Mutating a nanobody against the UPF0235 protein ENN38_01150

Target, UPF0235 protein ENN38_01150 from Actinomycetota: MLDIKEHKSGIVLPIYVQIRSSRAGISEVAKDCLKIRVCSLAKEGKANRETVKILAKLFKVPKSKISILSGETARHKRILIQDVSKDYILMILEKYVFL

Starting nanobody (VHH): QVKLEESGGGLVQAGRSLRLSCAASEHLSSLLAMGWFRQAPGKERESVAVIYMRSGEISYADSVKGRFTISRDNAKKTLYLQMNSLKPEDTAVYYCAAHSISGDSSESWGQGTQVTVSS

A model of the two together, with the target as the first chain:
């Protein structure tokens, strides 16, 4: 189950970041996480900035409302997205199934 | 995980109608999306109609717009495809698919049902 958790200021989204990809974007709405591709060569720094940029564009929220709660140096990350509901996140993600 | 079983396929003359059914093993409200896909011999599988459960949006392939209608019966846990004004080019194996955020698998597919439209 994609484990989107309620948070007092928004939601927590589990993601998996595939680095060194030829193109950035959503790769899969998987059972346990949202899988995204980034072009960055490392799992931190530039990859984290790319991740936040992709999520901001996807969910139409400012980058300032997106933070990494855990996994800053790991491929598996927990992302806080402020001021959105779980239902909103799922409504956006449904368009990316059957890719 | 959700299990899907298609029925209602068969051989029909062009211009006639068929209704496909897809029985699901869980409530349709627990899914992100369901849809009908088809694969003709020698061709890639293509989307026919998709319903997105959160938004309620429905997407149809251009080739079936105005002729096909996707619908559901939540009480029966069943997705339908009403196929009117059938053409020989609609001949294919039709698959039901669902994307679930619960259970063991995110994406589930039925075994398919053959639809053959004779001229």
């Amino acid at each position: 189950m994609l484990d989107i958790k309620e948070h007092k200021s928004g939601i927590v989204l589990p993601i998996y970041v595939q680095i060194r990809s030829s193109r950035a974007g959503i790769s899969e709405v998987a059972k346990d996480c949202l899988k995204i591709r980034v072009c960055s060569l490392a799992k931190e720094g530039k990859a984290n900035r790319e991740t936040v940029k992709i999520l901001a564009k996807l969910f139409k929220v400012p980058k300032s409302k997106i933070s990494i709660l855990s996994g800053e140096t790991a491929r598996h990350k927990r992302i806080l997205i402020q001021d959105v509901s779980k239902d909103y996140i799922l409504m956006i993600l449904e368009k990316y199934v059957f890719l | 995980q959700v299990k899907l079983e298609e029925s209602g396929g068969g051989l029909v003359q062009a211009g006639r109608s068929l209704r496909l059914s897809c029985a699901a093993s869980e409530h349709l409200s627990s899914l992100l999306a369901m849809g009908w896909f088809r694969q003709a011999p020698g061709k890639e599988r293509e989307s026919v109609a998709v319903i997105y459960m959160r938004s309620g949006e429905i997407s149809y392939a251009d080739s079936v717009k105005g002729r096909f209608t996707i619908s559901r019966d939540n009480a029966k846990k069943t997705l339908y495809l009403q196929m009117n004004s059938l053409k020989p080019e609609d001949t294919a194996v039709y698959y039901c698919a669902a994307h679930s955020i619960s259970g063991d698998s995110s994406e589930s597919w039925g075994q398919g049902t053959q639809v053959t439209v004779s001229s």

The site combined a helical stretch of the target (Asp87, Leu90, Met91, Glu94, Lys95, Val97), the adjoining Phe98, a strand and loop at Val29 to Lys31, and the N-terminal Met1 and Leu2. The starting binder laid CDR2 along the helix, reached Val29 and Lys31 with CDR3, and surrounded target Phe98 with CDR and framework residues. Numbering is sequential along each chain and follows no antibody scheme.

All structures were predicted, and every effect came from comparing computed interface scores, with nothing measured. Each mutant was built on and compared with the reference, meaning the best design up to that point. All mutations are in the binder.

1. p.Arg54Asp/p.Ala98Ile/p.Ser106Leu was predicted to bind far worse, and no reliable pose emerged. Binder Arg54 had formed a salt bridge with target Asp87 and lain against Leu90, Met91 and Glu94. An aspartate there would face acidic neighbours and cover less hydrophobic surface, a plausible cause, although the other mutations could also have contributed.

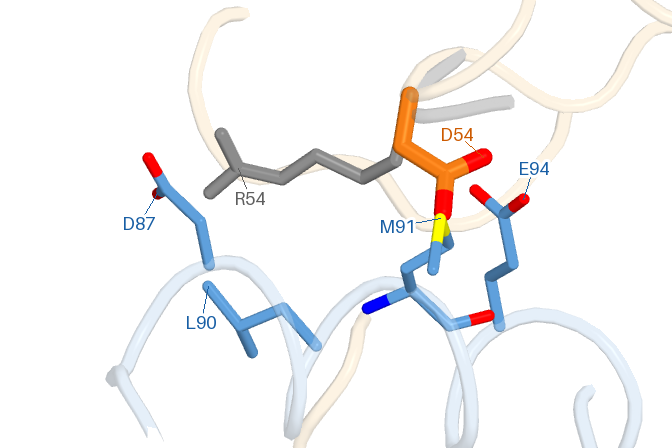
Here p.Arg54Asp is overlaid on the reference pose near target Asp87, Leu90, Met91 and Glu94, with the old side chain gray, the new one orange and target residues blue. These views use one predicted model apiece and draw its polar contacts as dashes; a bond that most other predictions lack is treated as absent in the text.

2. p.Tyr52Phe/p.Ser55Lys/p.Ile101Met was far inferior by the score and could not be placed with confidence. Binder Tyr52 had rested on target Glu94 and Lys95, Ser55 had hydrogen bonded to Glu94, and Ile101 had only grazed the target. The CDR2 mutations therefore seemed the likelier culprits.

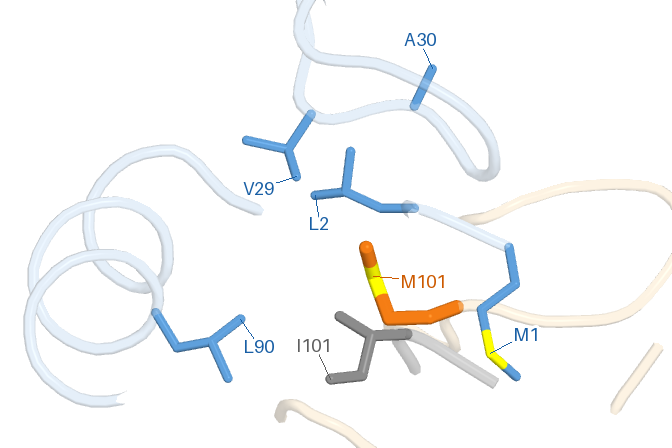
This view shows p.Ile101Met with target Met1, Leu2, Val29, Ala30 and Leu90.

3. p.Leu32Gly was predicted to be harmless, though no improvement. The leucine's packing on target Leu90, Glu94 and Val97 disappeared, along with hydrogen bonds from binder Ser55 and His99. New contacts, from binder Ile101 to target Val29 and Leu93 and from Ser55 to target Met91, may have compensated.

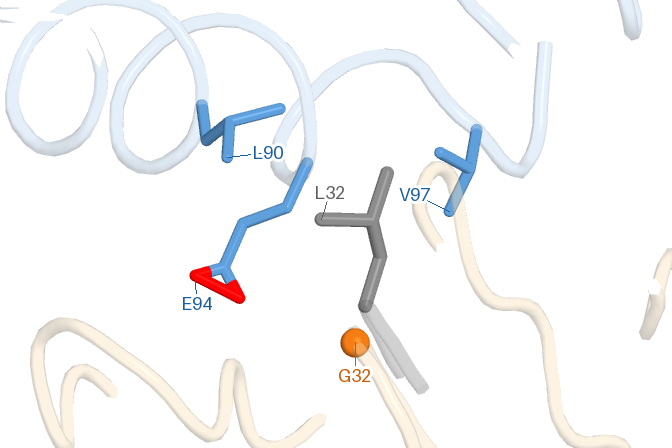
The p.Leu32Gly site is shown beside target Leu90, Glu94 and Val97.

4. p.Arg54Lys/p.Glu57Trp/p.Ala98Val was expected to reduce affinity sharply, and the model found no convincing pose. Lysine kept the charge at binder position 54, but tryptophan could not replace Glu57's salt bridge to target Lys95. Binder Ala98 had scarcely met the target, so enlarging it might have disturbed the base of CDR3.

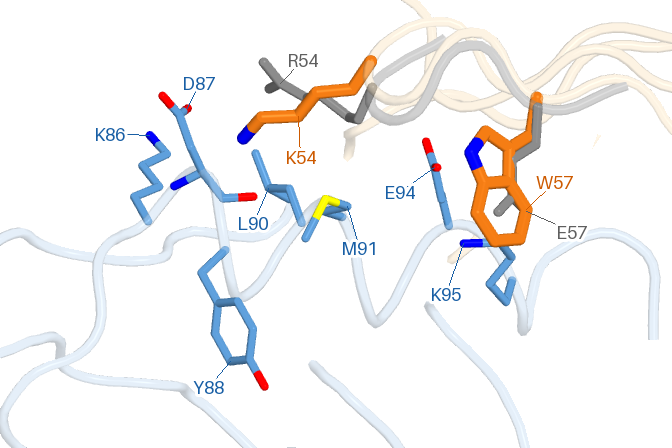
The reference pose carries p.Arg54Lys/p.Glu57Trp, with target Asp87, Met91, Glu94 and Lys95 nearby.

5. p.Ser55Ala/p.His99Asp/p.Ser106Gly was predicted to be very harmful and left the pose uncertain. Binder Ser55 lost the hydroxyl it had offered target Glu94, and Ser106 lost the side chain beside target Lys31. Aspartate also replaced binder His99, whose ring had sat against target Val29, Val97 and Phe98, probably poor surroundings for a carboxylate.

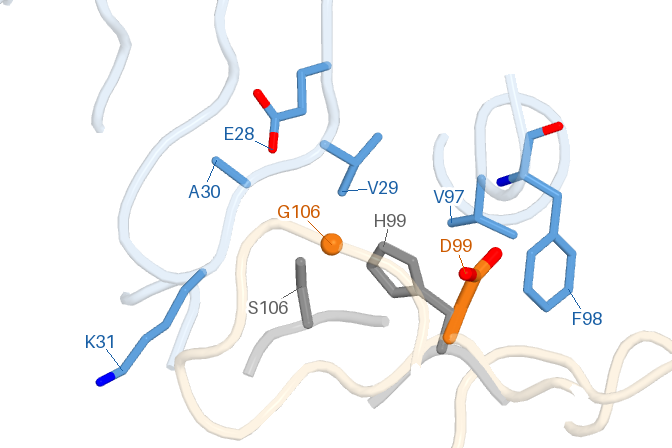
An overlay on the reference pose shows p.His99Asp/p.Ser106Gly near target Val29, Lys31, Val97 and Phe98.

6. p.Glu57Tyr/p.Ala97Phe/p.His99Leu was predicted to bind much worse, with no dependable structure for the complex. Binder Ala97 had packed directly on target Phe98, so a ring may have filled the space that residue needed. Leucine also could not make binder His99's hydrogen bond to the target Val29 backbone.

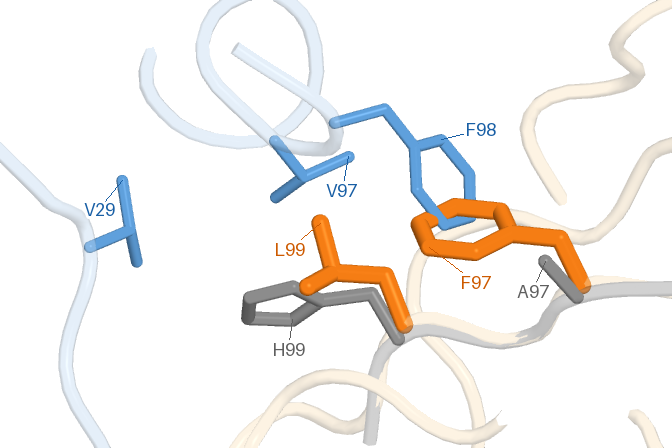
Target Val29, Val97 and Phe98 are drawn with p.Ala97Phe/p.His99Leu, laid onto the reference pose.

7. p.Leu32Ala/p.Glu57Arg/p.Glu107Arg came out level by the score. Binder Ala32 lost most of the leucine's packing, and Arg57 gave up the salt bridge to target Lys95. Possibly in compensation, Arg107 stayed on target Phe98 and hydrogen bonded to the Val97 backbone, while binder Ile101 reached target Leu93 and Val97.

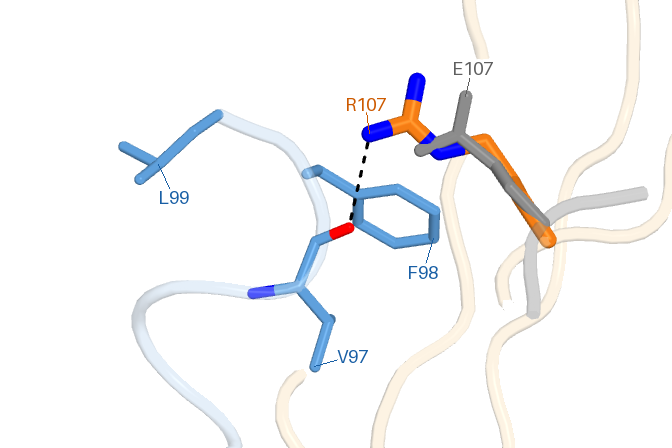
The close-up places p.Glu107Arg beside target Val97, Phe98 and Leu99.

8. p.His99Phe/p.Ile101Leu/p.Ser106Ala was inferior by the score. The binder docked differently, with its Phe99 on target Tyr88 and Met91 and its Leu101 on target Lys60. Phenylalanine lacks a donor for the hydrogen bond binder His99 had made to the target Val29 backbone, which may have helped release the original pose.

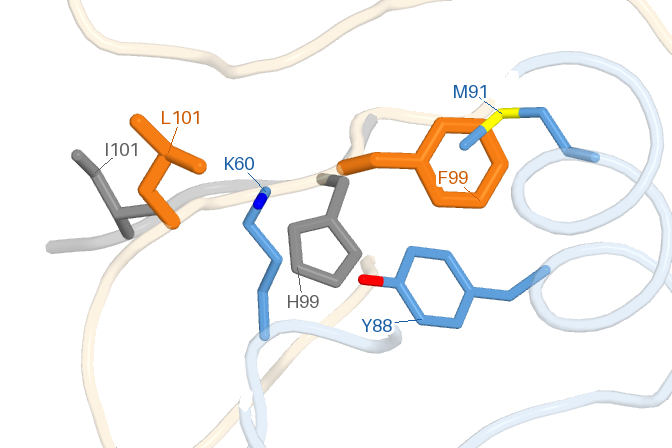
With the old binder laid onto the new pose, p.His99Phe/p.Ile101Leu appears near target Lys60, Tyr88 and Met91.

9. p.Arg54Met was expected to enhance affinity and became the reference. The salt bridge to target Asp87 went, but methionine packed on Asp87, Leu90, Met91 and Glu94 and retained the backbone hydrogen bond to Glu94. A flexible, uncharged side chain apparently suited the patch around Leu90 and Met91 better than a charge that was costly to desolvate.

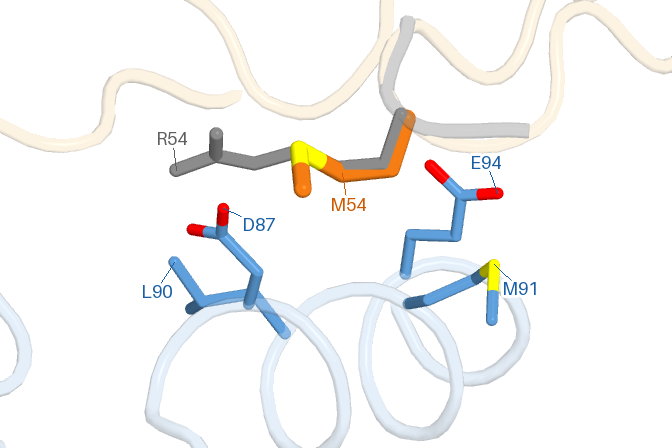
Target Asp87, Leu90, Met91 and Glu94 surround p.Arg54Met.

10. p.Ile101Leu was predicted to bind about as well as the reference and was not kept. Isoleucine had only brushed target Met1 and Leu2, whereas leucine packed on Met1 and Leu90. Extra contact at this edge of the site seemed to count for little.

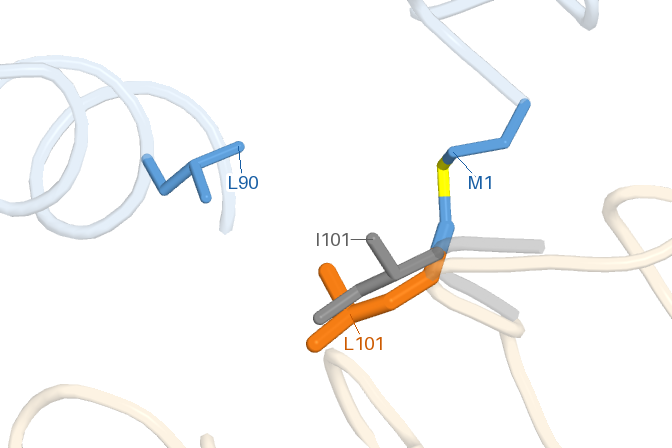
This view shows p.Ile101Leu with target Met1 and Leu90.

11. p.His99Tyr/p.Ile101Leu/p.Glu107Tyr was superior by the score, and all three mutations entered the reference. Binder Tyr99 packed on target Val29 and Val97 and hydrogen bonded to the Ala30 backbone. Glu107 had only leaned on target Phe98, but Tyr107 also covered Val97 and hydrogen bonded to the Val29 and Val97 backbones. Binder Leu101 met target Leu90, and binder Ala33 gained target Val97. Since the leucine alone had been neutral, the tyrosines probably mattered most, pairing hydrophobic rings with polar tips, though neither was tested singly.

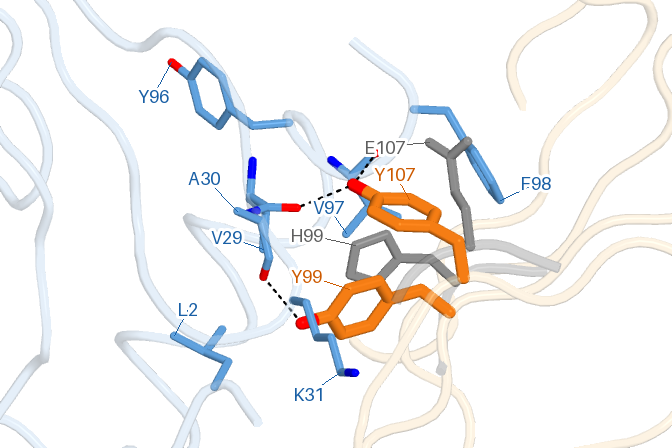
The mutations p.His99Tyr/p.Glu107Tyr are drawn with target Val29, Ala30, Val97 and Phe98.

12. p.Ala33Gly/p.Tyr52Met/p.Ala98Arg was predicted to be severely harmful, and no pose could be trusted. Glycine removed the binder methyl group touching target Val97 and Phe98, methionine removed the ring over target Glu94 and Lys95, and arginine added bulk and charge at the base of CDR3. Any of these could have been responsible.

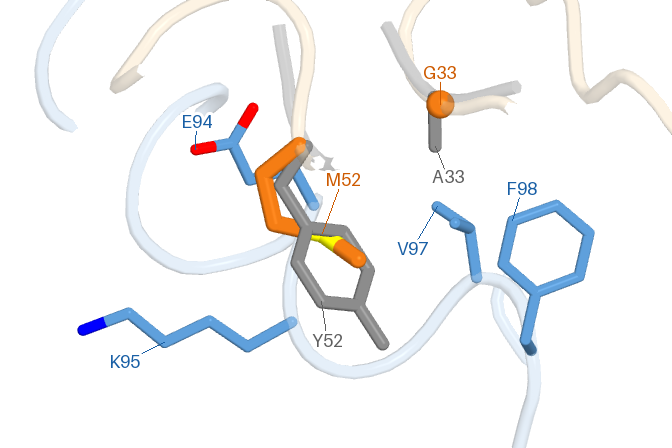
Shown is p.Ala33Gly/p.Tyr52Met with target Glu94, Lys95, Val97 and Phe98.

13. p.Leu31Phe/p.Glu57Asp/p.Ser106Gln was expected to leave affinity essentially unchanged. Binder position 31 made no lasting contact with either side chain, and Asp57 preserved the salt bridge to target Lys95. Gln106 added packing on target Ala30 and a hydrogen bond to the Lys31 backbone, perhaps offset by packing lost elsewhere on target Val29 and Val97.

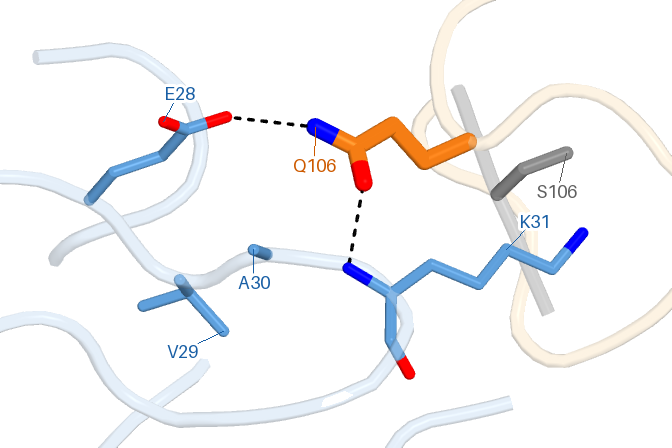
The close-up shows p.Ser106Gln beside target Glu28, Val29, Ala30 and Lys31.

14. p.Val50Ala/p.Leu101Lys/p.Tyr107Phe was predicted to bind worse. Binder Ala50 still reached target Phe98, but Lys101 left target Leu90. Phe107 kept its packing on Phe98 while losing Val97 and the tyrosine's hydrogen bonds to the target backbone. That fitted a role for the hydroxyl without isolating it.

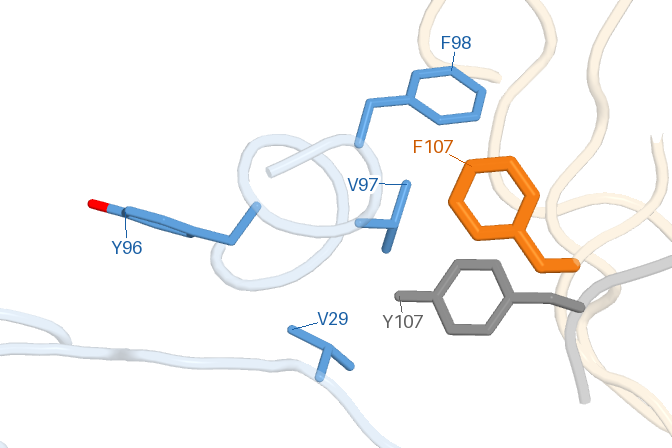
Target Val29, Tyr96, Val97 and Phe98 are shown around p.Tyr107Phe.

15. p.Leu32Thr/p.Tyr52Asn/p.Tyr107Ser was greatly inferior by the score and yielded no credible pose. Binder position 32 had tolerated smaller residues earlier, so suspicion fell on the loss of both aromatic rings. Serine in particular was probably too short to cover target Val97 and Phe98 or reach the Val29 backbone.

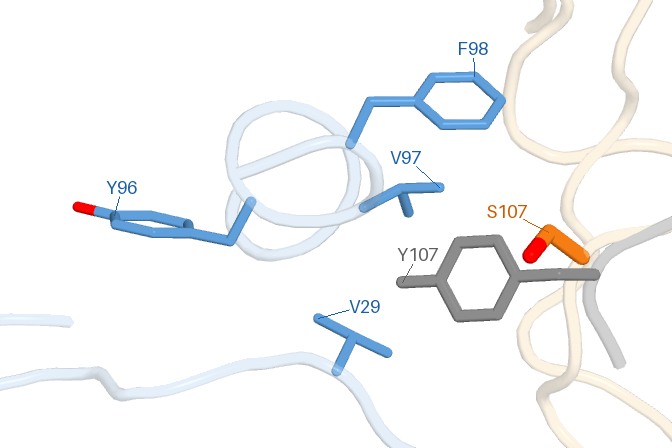
On the reference pose, p.Tyr107Ser is drawn with target Val29, Tyr96, Val97 and Phe98.

16. p.Met54Arg/p.Tyr99His/p.Tyr107Arg was expected to reduce affinity substantially. Binder Arg54 regained the salt bridge to target Asp87 but lost packing on Met91 and Glu94. His99 and Arg107 both hydrogen bonded to the target backbone, yet no longer packed on Val29 and Val97, respectively. Polar contacts apparently could not replace the hydrophobic coverage.

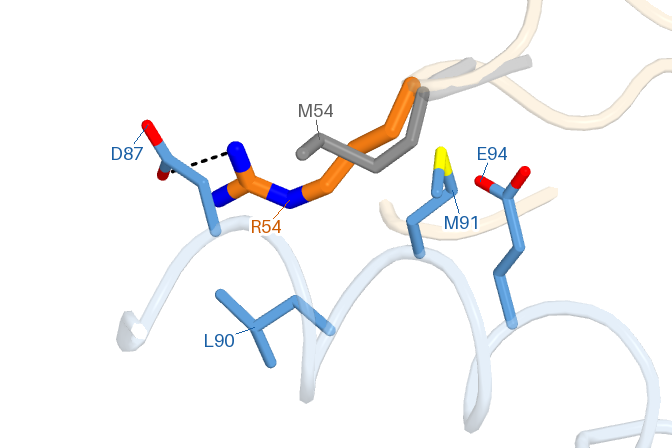
This view places p.Met54Arg among target Asp87, Leu90, Met91 and Glu94.

17. p.Ala33Leu was predicted to be very harmful. The leucine touched target Val97 and Leu99 but not Phe98, which also lost its contacts with binder Phe37 and Val50. The larger side chain seemed to displace the target's aromatic ring from its pocket, and new contacts with target Leu99 did not make up for it.

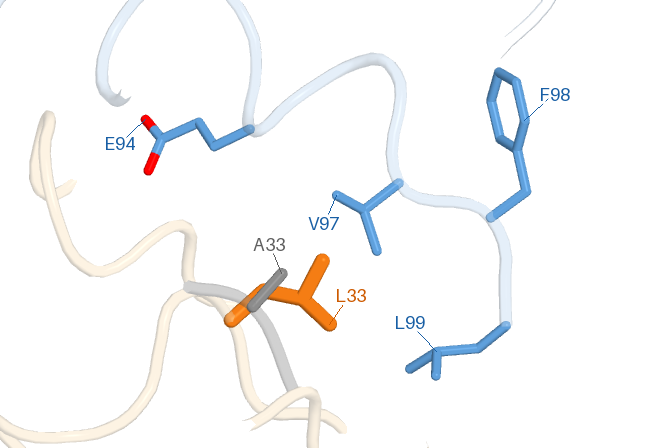
Target Glu94, Val97, Phe98 and Leu99 are drawn with p.Ala33Leu.

18. p.Tyr52His/p.Ala98Trp/p.Tyr107Asn was predicted to bind far worse. Binder His52 kept the packing on target Glu94 and Lys95 and added a hydrogen bond to the Glu94 backbone, while Trp98 hardly met the target. The clearest loss was at binder Asn107, which gave up the tyrosine's hydrogen bonds and only skimmed target Phe98.

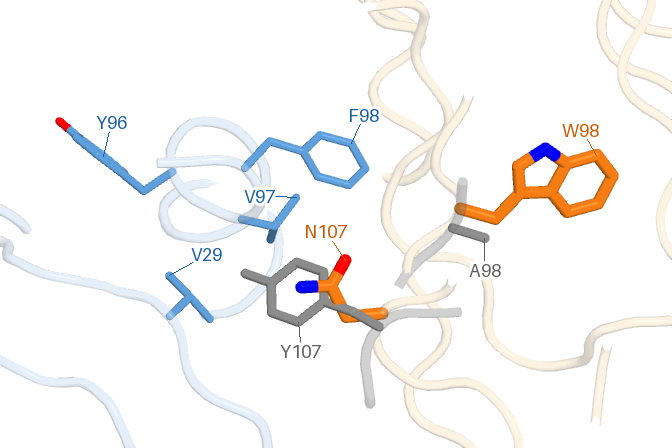
The mutations p.Ala98Trp/p.Tyr107Asn appear with target Val29, Tyr96, Val97 and Phe98.

19. p.Ser105Lys was predicted to be neutral and was not kept. The serine had been only marginally near target Lys31, and the lysine made no stable contact, presumably facing solvent. Some contacts around target Val29 and Val97 shifted without an evident net cost.

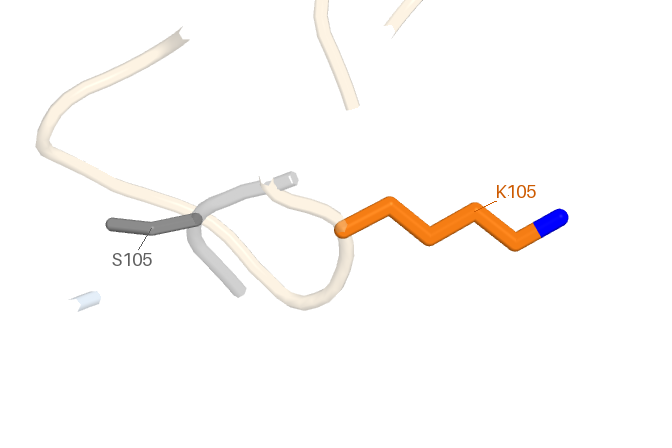
Here p.Ser105Lys is shown with the old binder laid onto the new pose and no target residue close enough to draw.

The best design overall was mutant 11, carrying p.Arg54Met/p.His99Tyr/p.Ile101Leu/p.Glu107Tyr. It was far superior to the start by the score, although its predicted interface was only moderately confident.

Final sequence: QVKLEESGGGLVQAGRSLRLSCAASEHLSSLLAMGWFRQAPGKERESVAVIYMMSGEISYADSVKGRFTISRDNAKKTLYLQMNSLKPEDTAVYYCAAYSLSGDSSYSWGQGTQVTVSS

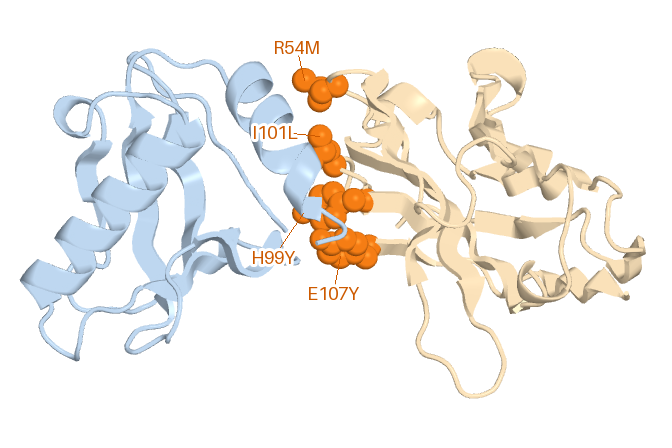
The whole final complex is shown with the target pale blue, the binder pale orange and side chains differing from the start as orange spheres.

For this target, the predictions favored an open pocket for Phe98, lined by binder Ala33, Phe37, Val50 and Ala97, with position 33 kept small. Over target Leu90 and Met91, they preferred methionine at binder position 54 to a salt-bridging arginine. Around target Val29, Ala30 and Val97, they favored tyrosines at binder positions 99 and 107, able both to pack and to hydrogen bond to exposed backbone. Binder Tyr52 and Ser55 held the CDR2 contact with target Glu94, and every mutant altering either, or enlarging binder Ala98, fared much worse, though always alongside other mutations.

Binder positions 31, 32, 57, 105 and 106 each tolerated some substitution, and 101 accepted either isoleucine or leucine. The predictions argued mainly against crowding the pocket for target Phe98, shrinking binder Tyr107 to a small polar residue, and trading hydrophobic coverage for charge.